The target is an EthD domain-containing protein from bacteria.

Target sequence: MSIKTILGYDIVPGVSEEEYEAWLFDVHAPDLLANPHLDKIVFNKVLRPVTQASGGTADVPEGLTFYRIAEMYYADEEAYQRYLAWFDENPLPKDRGPGGRTAFRFYLVTESTTVTR

Starting nanobody, numbered sequentially along the chain: QVQLQESGGGLVQAGGSLRLSCTTSGFKTSGYVISWFRQAPGEEREFVGAIDGDDGSTYYADSVKGRFTISRDNAKNTFYLQMNSLKTEDTAVYYCAAGFNWFDGYDFPFLYRYWGQGTQVTVSS

The two are predicted to dock like this:
């Protein structure tokens, strides 16, 4: 069964979007993708929440505004566990990681089921 | 095998003190943060405090700041939670946890890979 982690985040106050994006795409994403058990990452810039079944955005809850939602893809649960174990043996230096840059709002491990036409 | 084992829980009177221990094995603590969480019945796990395994920096939840202190004994691979001025609302199961220290957000349980089984602390009035 495919595993996907889904995480929402904001940029820590005092870090510009330009600085964050440069770090994210030039440093962090390559560091994560060096882990052979991570298949891919998708970074989703949040455009707007939808709070009505018809697609409207009336009365948007304060907690529904995120900078991005990221998706990280793993072949299965075993691959996800090997991904974690790989970083046990290959830890990132603190100054290269999300500390001081990324304010996580949620972080979920999900099992994916795809339905197509 | 990575293991975290809590001990030192028990019954204590309000205003008293208790020291919890978290003995670690099967991993080096460099690159990790070690944290304490607590959970009362019917509630979510609540962050108590953390210590960085590299530089020893400590962080505490506002509800325990000034009353609880985290420390370590390098020779024994053991981390301590010294709890002073205990209140009845401190009654909970206390867990130690370990996760990578290159994240922020030490107060989020989802950042922690390894968890102990917990030790009960009961504060009587």
């Amino acid at each position: 069964m495919s595993i996907k982690t889904i995480l929402g985040y904001d940029i820590v106050p005092g870090v510009s979007e330009e600085e964050y994006e440069a770090w994210l795409f030039d440093v962090h994403a390559p560091d994560l993708l060096a882990n052979p058990h991570l298949d891919k990452i998708v970074f989703n810039k949040v455009l707007r929440p939808v709070t009505q079944a018809s697609g409207g955005t009336a009365d948007v809850p304060e907690g529904l505004t995120f900078y991005r939602i990221a998706e990280m893809y793993y072949a299965d649960e075993e691959a996800y566990q090997r991904y974690l174990a790989w970083f046990d043996e290959n830890p990132l230096p603190k100054d290269r990681g999300p500390g001081g840059r990324t304010a996580f709002r949620f972080y979920l491990v999900t099992e994916s089921t795809t339905v197509t036409r | 095998q990575v293991q975290l084992q809590e001990s030192g829980g028990g019954l204590v009177q309000a205003g008293g003190s208790l020291r919890l221990s978290c003995t670690t094995s099967g991993f080096k603590t460099s690159g990790y943060v070690i944290s304490w969480f607590r959970q009362a019945p019917g509630e979510e796990r609540e962050f108590v405090g953390a210590i960085d395994g590299d530089d020893g920096s400590t962080y505490y939840a506002d509800s325990v700041k000034g009353r609880f202190t985290i420390s370590r004994d390098n020779a024994k691979n053991t981390f301590y939670l010294q709890m002073n001025s205990l209140k009845t609302e401190d009654t909970a199961v206390y867990y130690c946890a370990a996760g990578f220290n290159w994240f922020d957000g030490y107060d989020f349980p989802f950042l922690y890979r390894y968890w102990g089984q917990g030790t009960q602390v009961t504060v009587s009035s």

All structures and outcomes here are computed predictions, and none has been tested by experiment.

## Round 1: Y32W

With Y32W, predicted target engagement is comparable to that of the starting design. In the binder's CDR1 loop, Y32 hydrogen-bonds to target D88, whereas tryptophan rests against that residue. The packing may make up for the lost bond, but with no net gain, Y32 stays.

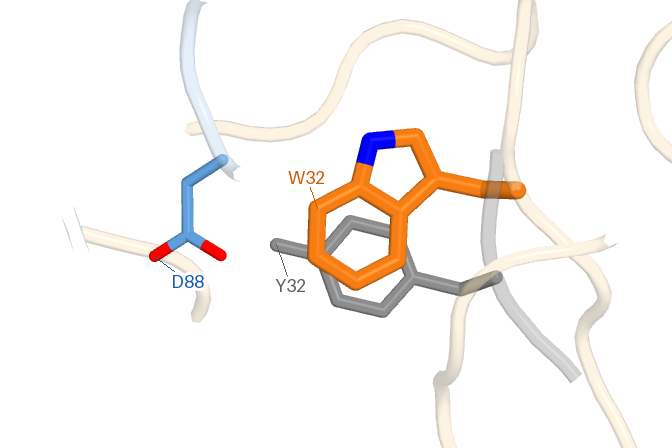
Y32W beside target D88, with the old side chain in gray, the new one in orange and target residues in blue. The close-ups each come from a single predicted structure, whose polar contacts are dashed; the discussion ignores those that don't recur across predictions.

## Round 2: D55L

D55L appears to impair predicted binding. D55, in CDR2, forms a salt bridge with target K94. Leucine is similar in size but has no charge to offer the lysine, which may be why this variant cannot be placed reliably on the target. D55 stays.

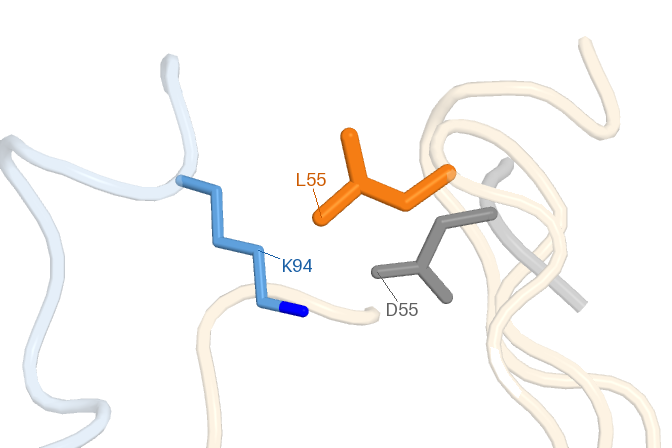
D55L, shown with target K94.

## Round 3: F100R

I'd call F100R neutral for modelled binding. In CDR3, F100 lies against target F87. Arginine instead hydrogen-bonds to that residue's backbone and touches target P91. Elsewhere, binder W102 and Y114 gain packing, while D55 loses its salt bridge and R113 a hydrogen bond. The trades seem to cancel, and F100 is retained.

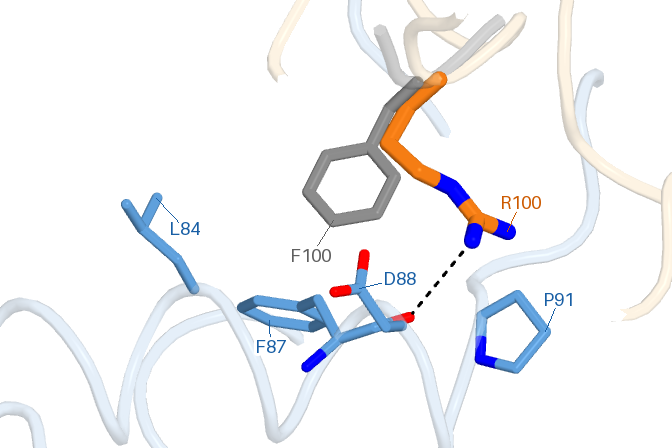
F100R among target L84, F87, D88 and P91.

## Round 4: D104G

For D104G, the predicted result is a gain in binding over the best design so far. The CDR3 aspartate sits against target G99 and hydrogen-bonds to the backbone of target G100, while glycine only grazes this loop. Binder W102 picks up target P91 but loses its backbone bond to target G99, and both W102 and binder F103 stop packing against target P98.

These mostly lost contacts don't explain the gain, though glycine may let CDR3 settle with less strain. D104G is carried forward.

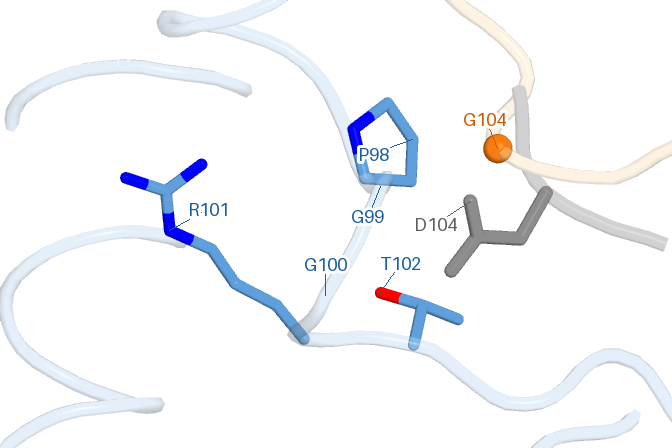
D104G beside the target stretch from P98 to T102.

## Round 5: D52I/R113N

Once D52I/R113N is introduced, the predicted interaction weakens sharply. Beforehand, D52 in CDR2 pairs with target K94, while R113 in CDR3 pairs with target D88 and contacts target L84. Afterward, no dependable pose emerges. Removing both salt bridges is a plausible cause, but the blame can't be divided between the changes. Neither is kept.

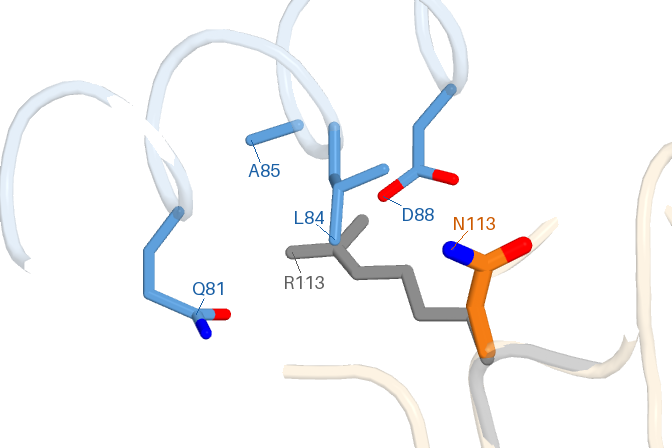
R113N near target Q81, L84, A85 and D88, with the variant laid onto the earlier design's pose.

## Round 6: G31I/F110I

Let's talk about G31I/F110I, which is predicted to help binding. In CDR1, G31 has no consistent contact, but isoleucine reaches target P91, whose ring suits a nonpolar partner. In CDR3, position 110 shifts from target F104 and Y107 to Y107 and V109. Binder D54 also gains a salt bridge with target K94. This round alone can't tell us which change helps, and both are carried forward.

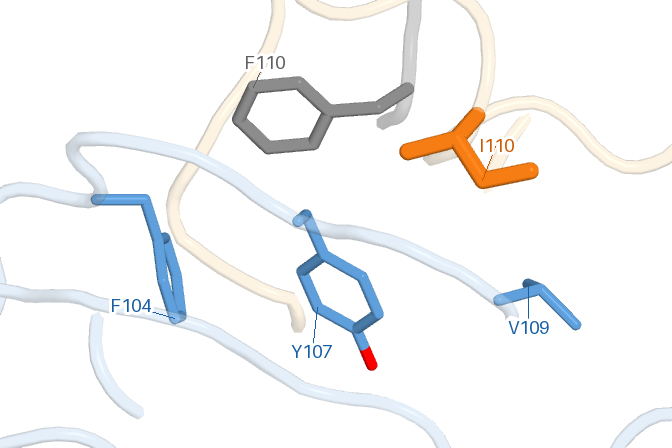
F110I with target F104, Y107 and V109.

## Round 7: W102V/R113N

With W102V/R113N, computed engagement falls far below that of the best design so far. W102, in CDR3, nestles against the hydrophobic target residues L32, F87 and L92, and binder R113 pairs with target D88. Valine is much smaller than tryptophan, and asparagine lacks arginine's charge. Either could contribute to the lack of a convincing pose, and both are dropped.

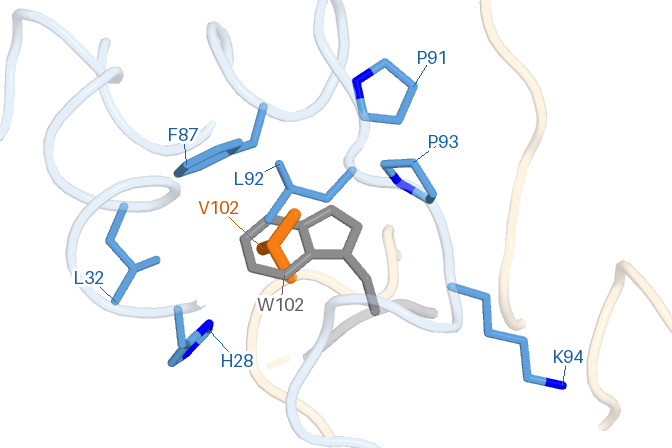
W102V amid target residues including L32, F87, L92 and K94.

## Round 8: Y32T/I110D

Y32T/I110D appears to impair modelled binding severely. Threonine loses the hydrogen bond to target D88. D110 keeps contact with target V109 and makes a backbone hydrogen bond to target Y80, but leaves target Y107. Binder K28 and S30 gain contacts as I31 and D54 lose theirs. A shorter residue at 32, a charge on a largely nonpolar patch, or both may be responsible. The pair is set aside.

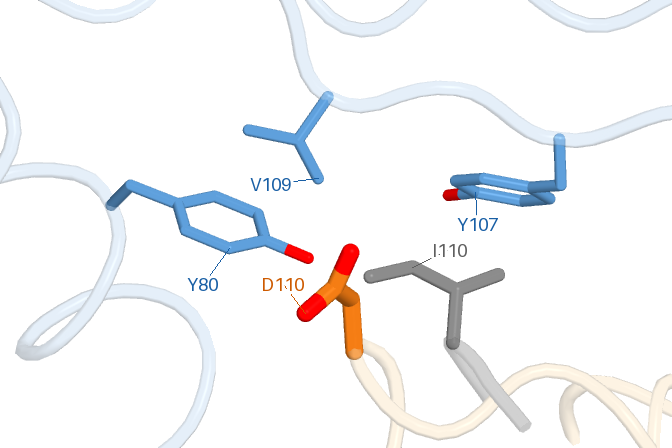
I110D with target Y80, Y107 and V109.

## Round 9: W102Y/F103R

I'd call W102Y/F103R a heavy loser for predicted binding. W102 covers target L32, F87 and L92, while its CDR3 neighbor F103 only brushes the target. With both replaced, the pose becomes uncertain. Tyrosine may be too small or polar, or arginine may bring an unwelcome charge to a hydrophobic area. Neither change is kept.

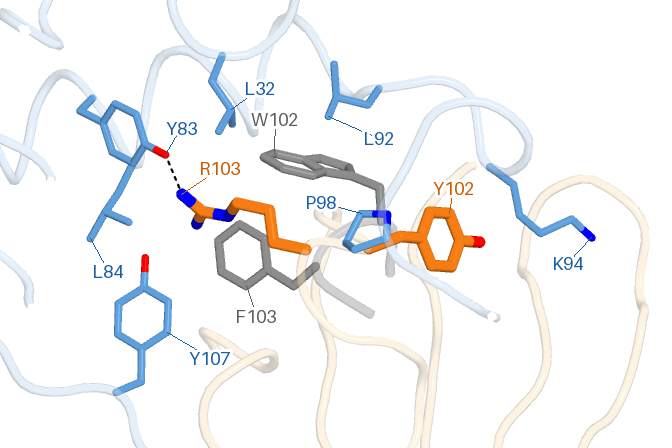
W102Y/F103R with target residues including L32, L84, L92 and P98.

## Round 10: R113H

For R113H, the computed result is a loss in binding. Histidine still touches target L84 but gives up target A85 and the salt bridge to D88. Since histidine is shorter and usually neutral, this single change suggests that arginine's reach and charge matter along the target helix. R113 stays.

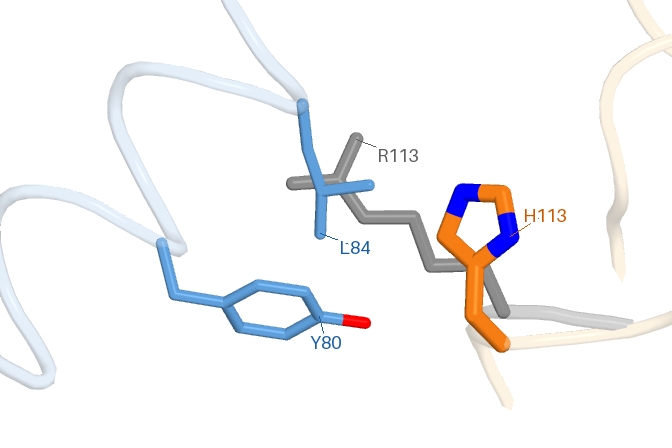
R113H near target Y80 and L84, with the old binder laid onto the new pose.

## Round 11: I31L

Once I31L is introduced, the predicted interaction stays about as strong. Both side chains lean on target P91, so this contact seems tolerant of where a nonpolar residue branches. I31 remains.

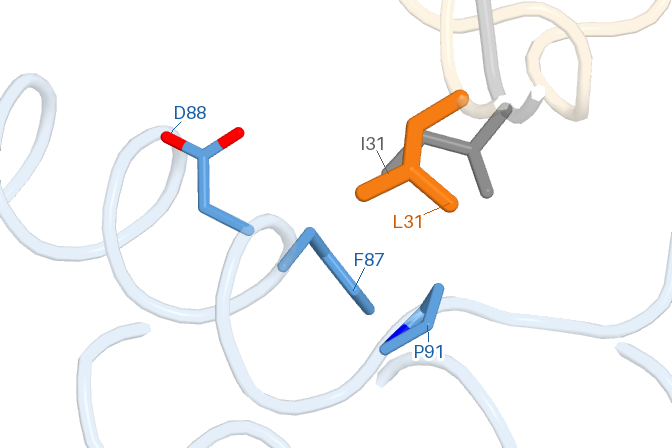
I31L beside target F87, D88 and P91.

## Round 12: D55Q

Next is D55Q, which is expected to hurt binding. The salt bridge to target K94 fades to a glancing contact. Polar glutamine and nonpolar leucine have now both fallen short here, which points to the negative charge as the useful feature. D55 stays.

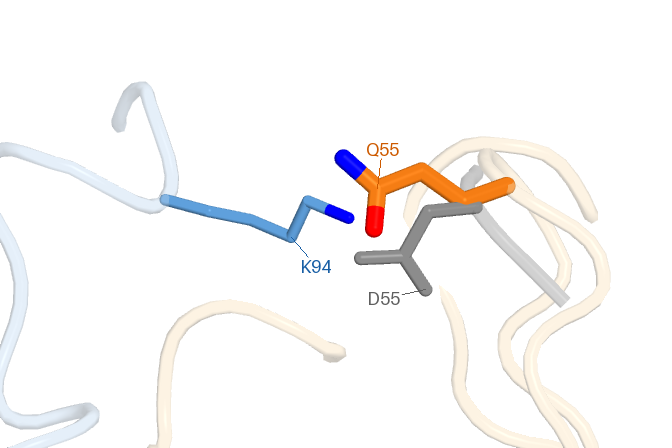
D55Q, shown with target K94.

## Round 13: G105P/Y114F

With G105P/Y114F, both in CDR3, modelled engagement is comparable to that of the best design so far. Proline packs against target F104, which glycine hardly reaches, and binder F103 gains contact with target Y107. Meanwhile, removing the Y114 hydroxyl ends its hydrogen bond to target D88. The effects may offset each other or both be small. The pair is not adopted.

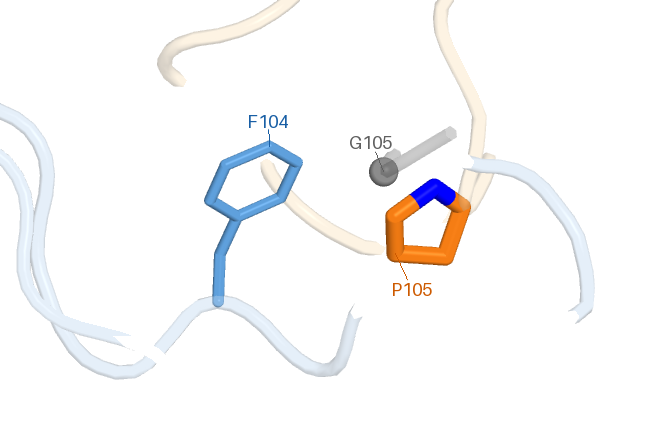
G105P beside target F104.

## Round 14: D54P

D54P appears to impair predicted binding. In CDR2, D54 both packs against target K94 and forms a salt bridge with it, while proline makes no lasting contact. The missing charge is a likely cause, although proline could also distort the loop. D54 stays.

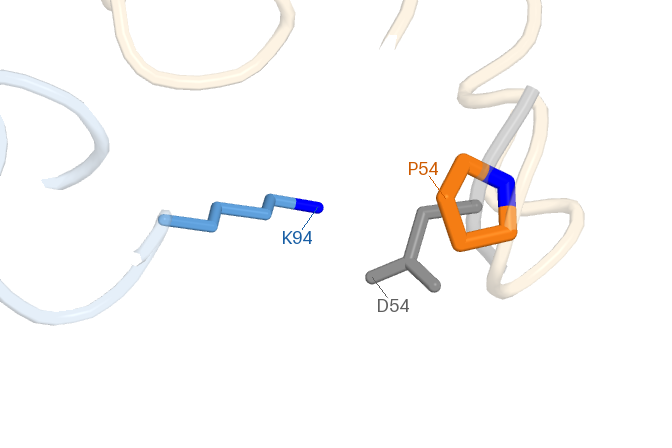
D54P, shown with target K94.

## Round 15: I110F

I'd call I110F a winner for predicted binding. Isoleucine touches target Y107 and V109, whereas phenylalanine spreads along the target strand over F104, R105, F106 and Y107. A broad ring seems to suit this aromatic stretch, even though binder F108 loses its contacts there.

The change is kept. Because it restores the residue replaced in round 6, it also points to G31I as the source of that earlier gain.

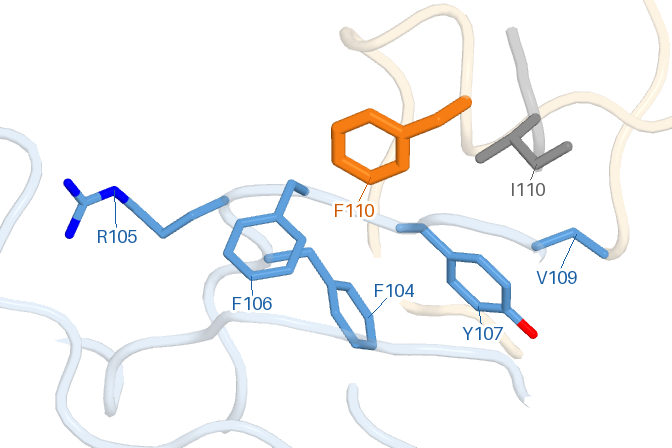
I110F along target F104, R105, F106, Y107 and V109.

## Round 16: N101W

For N101W, the predicted result is a large loss in binding. N101, in CDR3, rests against target K94, but tryptophan finds no stable partner. Binder W102 trades target K94 for H28 and P98, binder I31 and F110 lose some packing, and binder Y114 gains a hydrogen bond to target D88. The extra bulk probably pushes the loop out of its preferred fit. N101 stays.

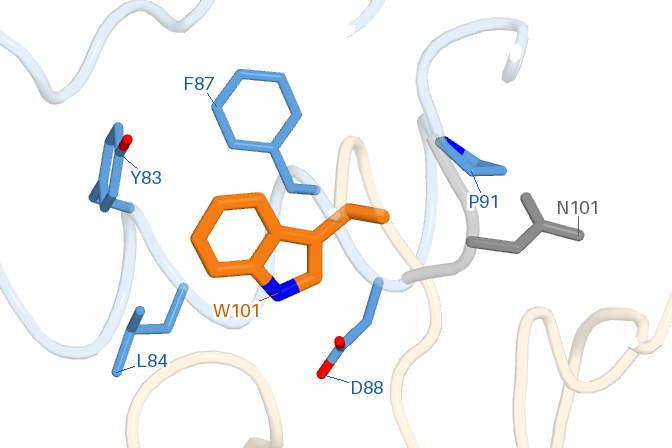
N101W near target Y83, L84, F87, D88 and P91, with the old binder laid onto the new pose.

## The final design

The best design overall comes from round 15 and differs from the start by G31I/D104G. It ranks far above the start in predicted binding, with moderate confidence in its modelled interface.

Final sequence: QVQLQESGGGLVQAGGSLRLSCTTSGFKTSIYVISWFRQAPGEEREFVGAIDGDDGSTYYADSVKGRFTISRDNAKNTFYLQMNSLKTEDTAVYYCAAGFNWFGGYDFPFLYRYWGQGTQVTVSS

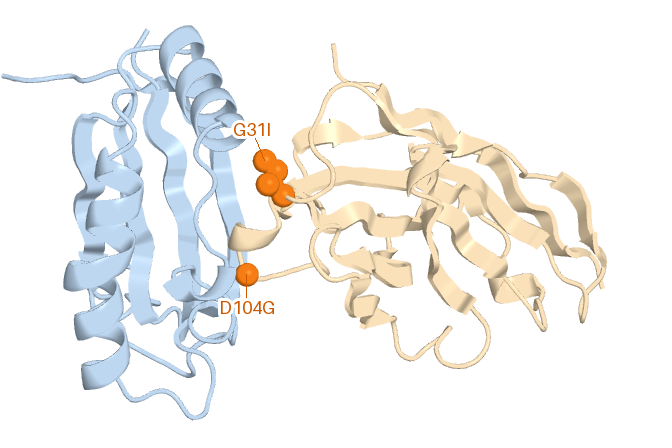
The final complex, with the target in pale blue, the binder in pale orange and the changes G31I/D104G as orange spheres.

## What this target wants

The predictions favor matched charges at two sites. Target K94 takes a cluster of binder aspartates at 52, 54 and 55, with single changes supporting the last two. Target D88 takes the long, positive side chain of binder R113.

They also favor hydrophobic cover: binder W102 over target L32, F87 and L92, binder F110 along the target's F104 to Y107 strand, and isoleucine or leucine at 31 against target P91. Glycine is preferred to aspartate at binder position 104. There is some freedom at 32, where tryptophan matches tyrosine, and at 100, where arginine matches phenylalanine.

The predictions argue against neutralizing the salt bridges or crowding position 101 with a bulky ring. Shrinking W102 or Y32, or placing a charge at binder position 103 or 110, also looks risky, although that evidence comes only from paired changes.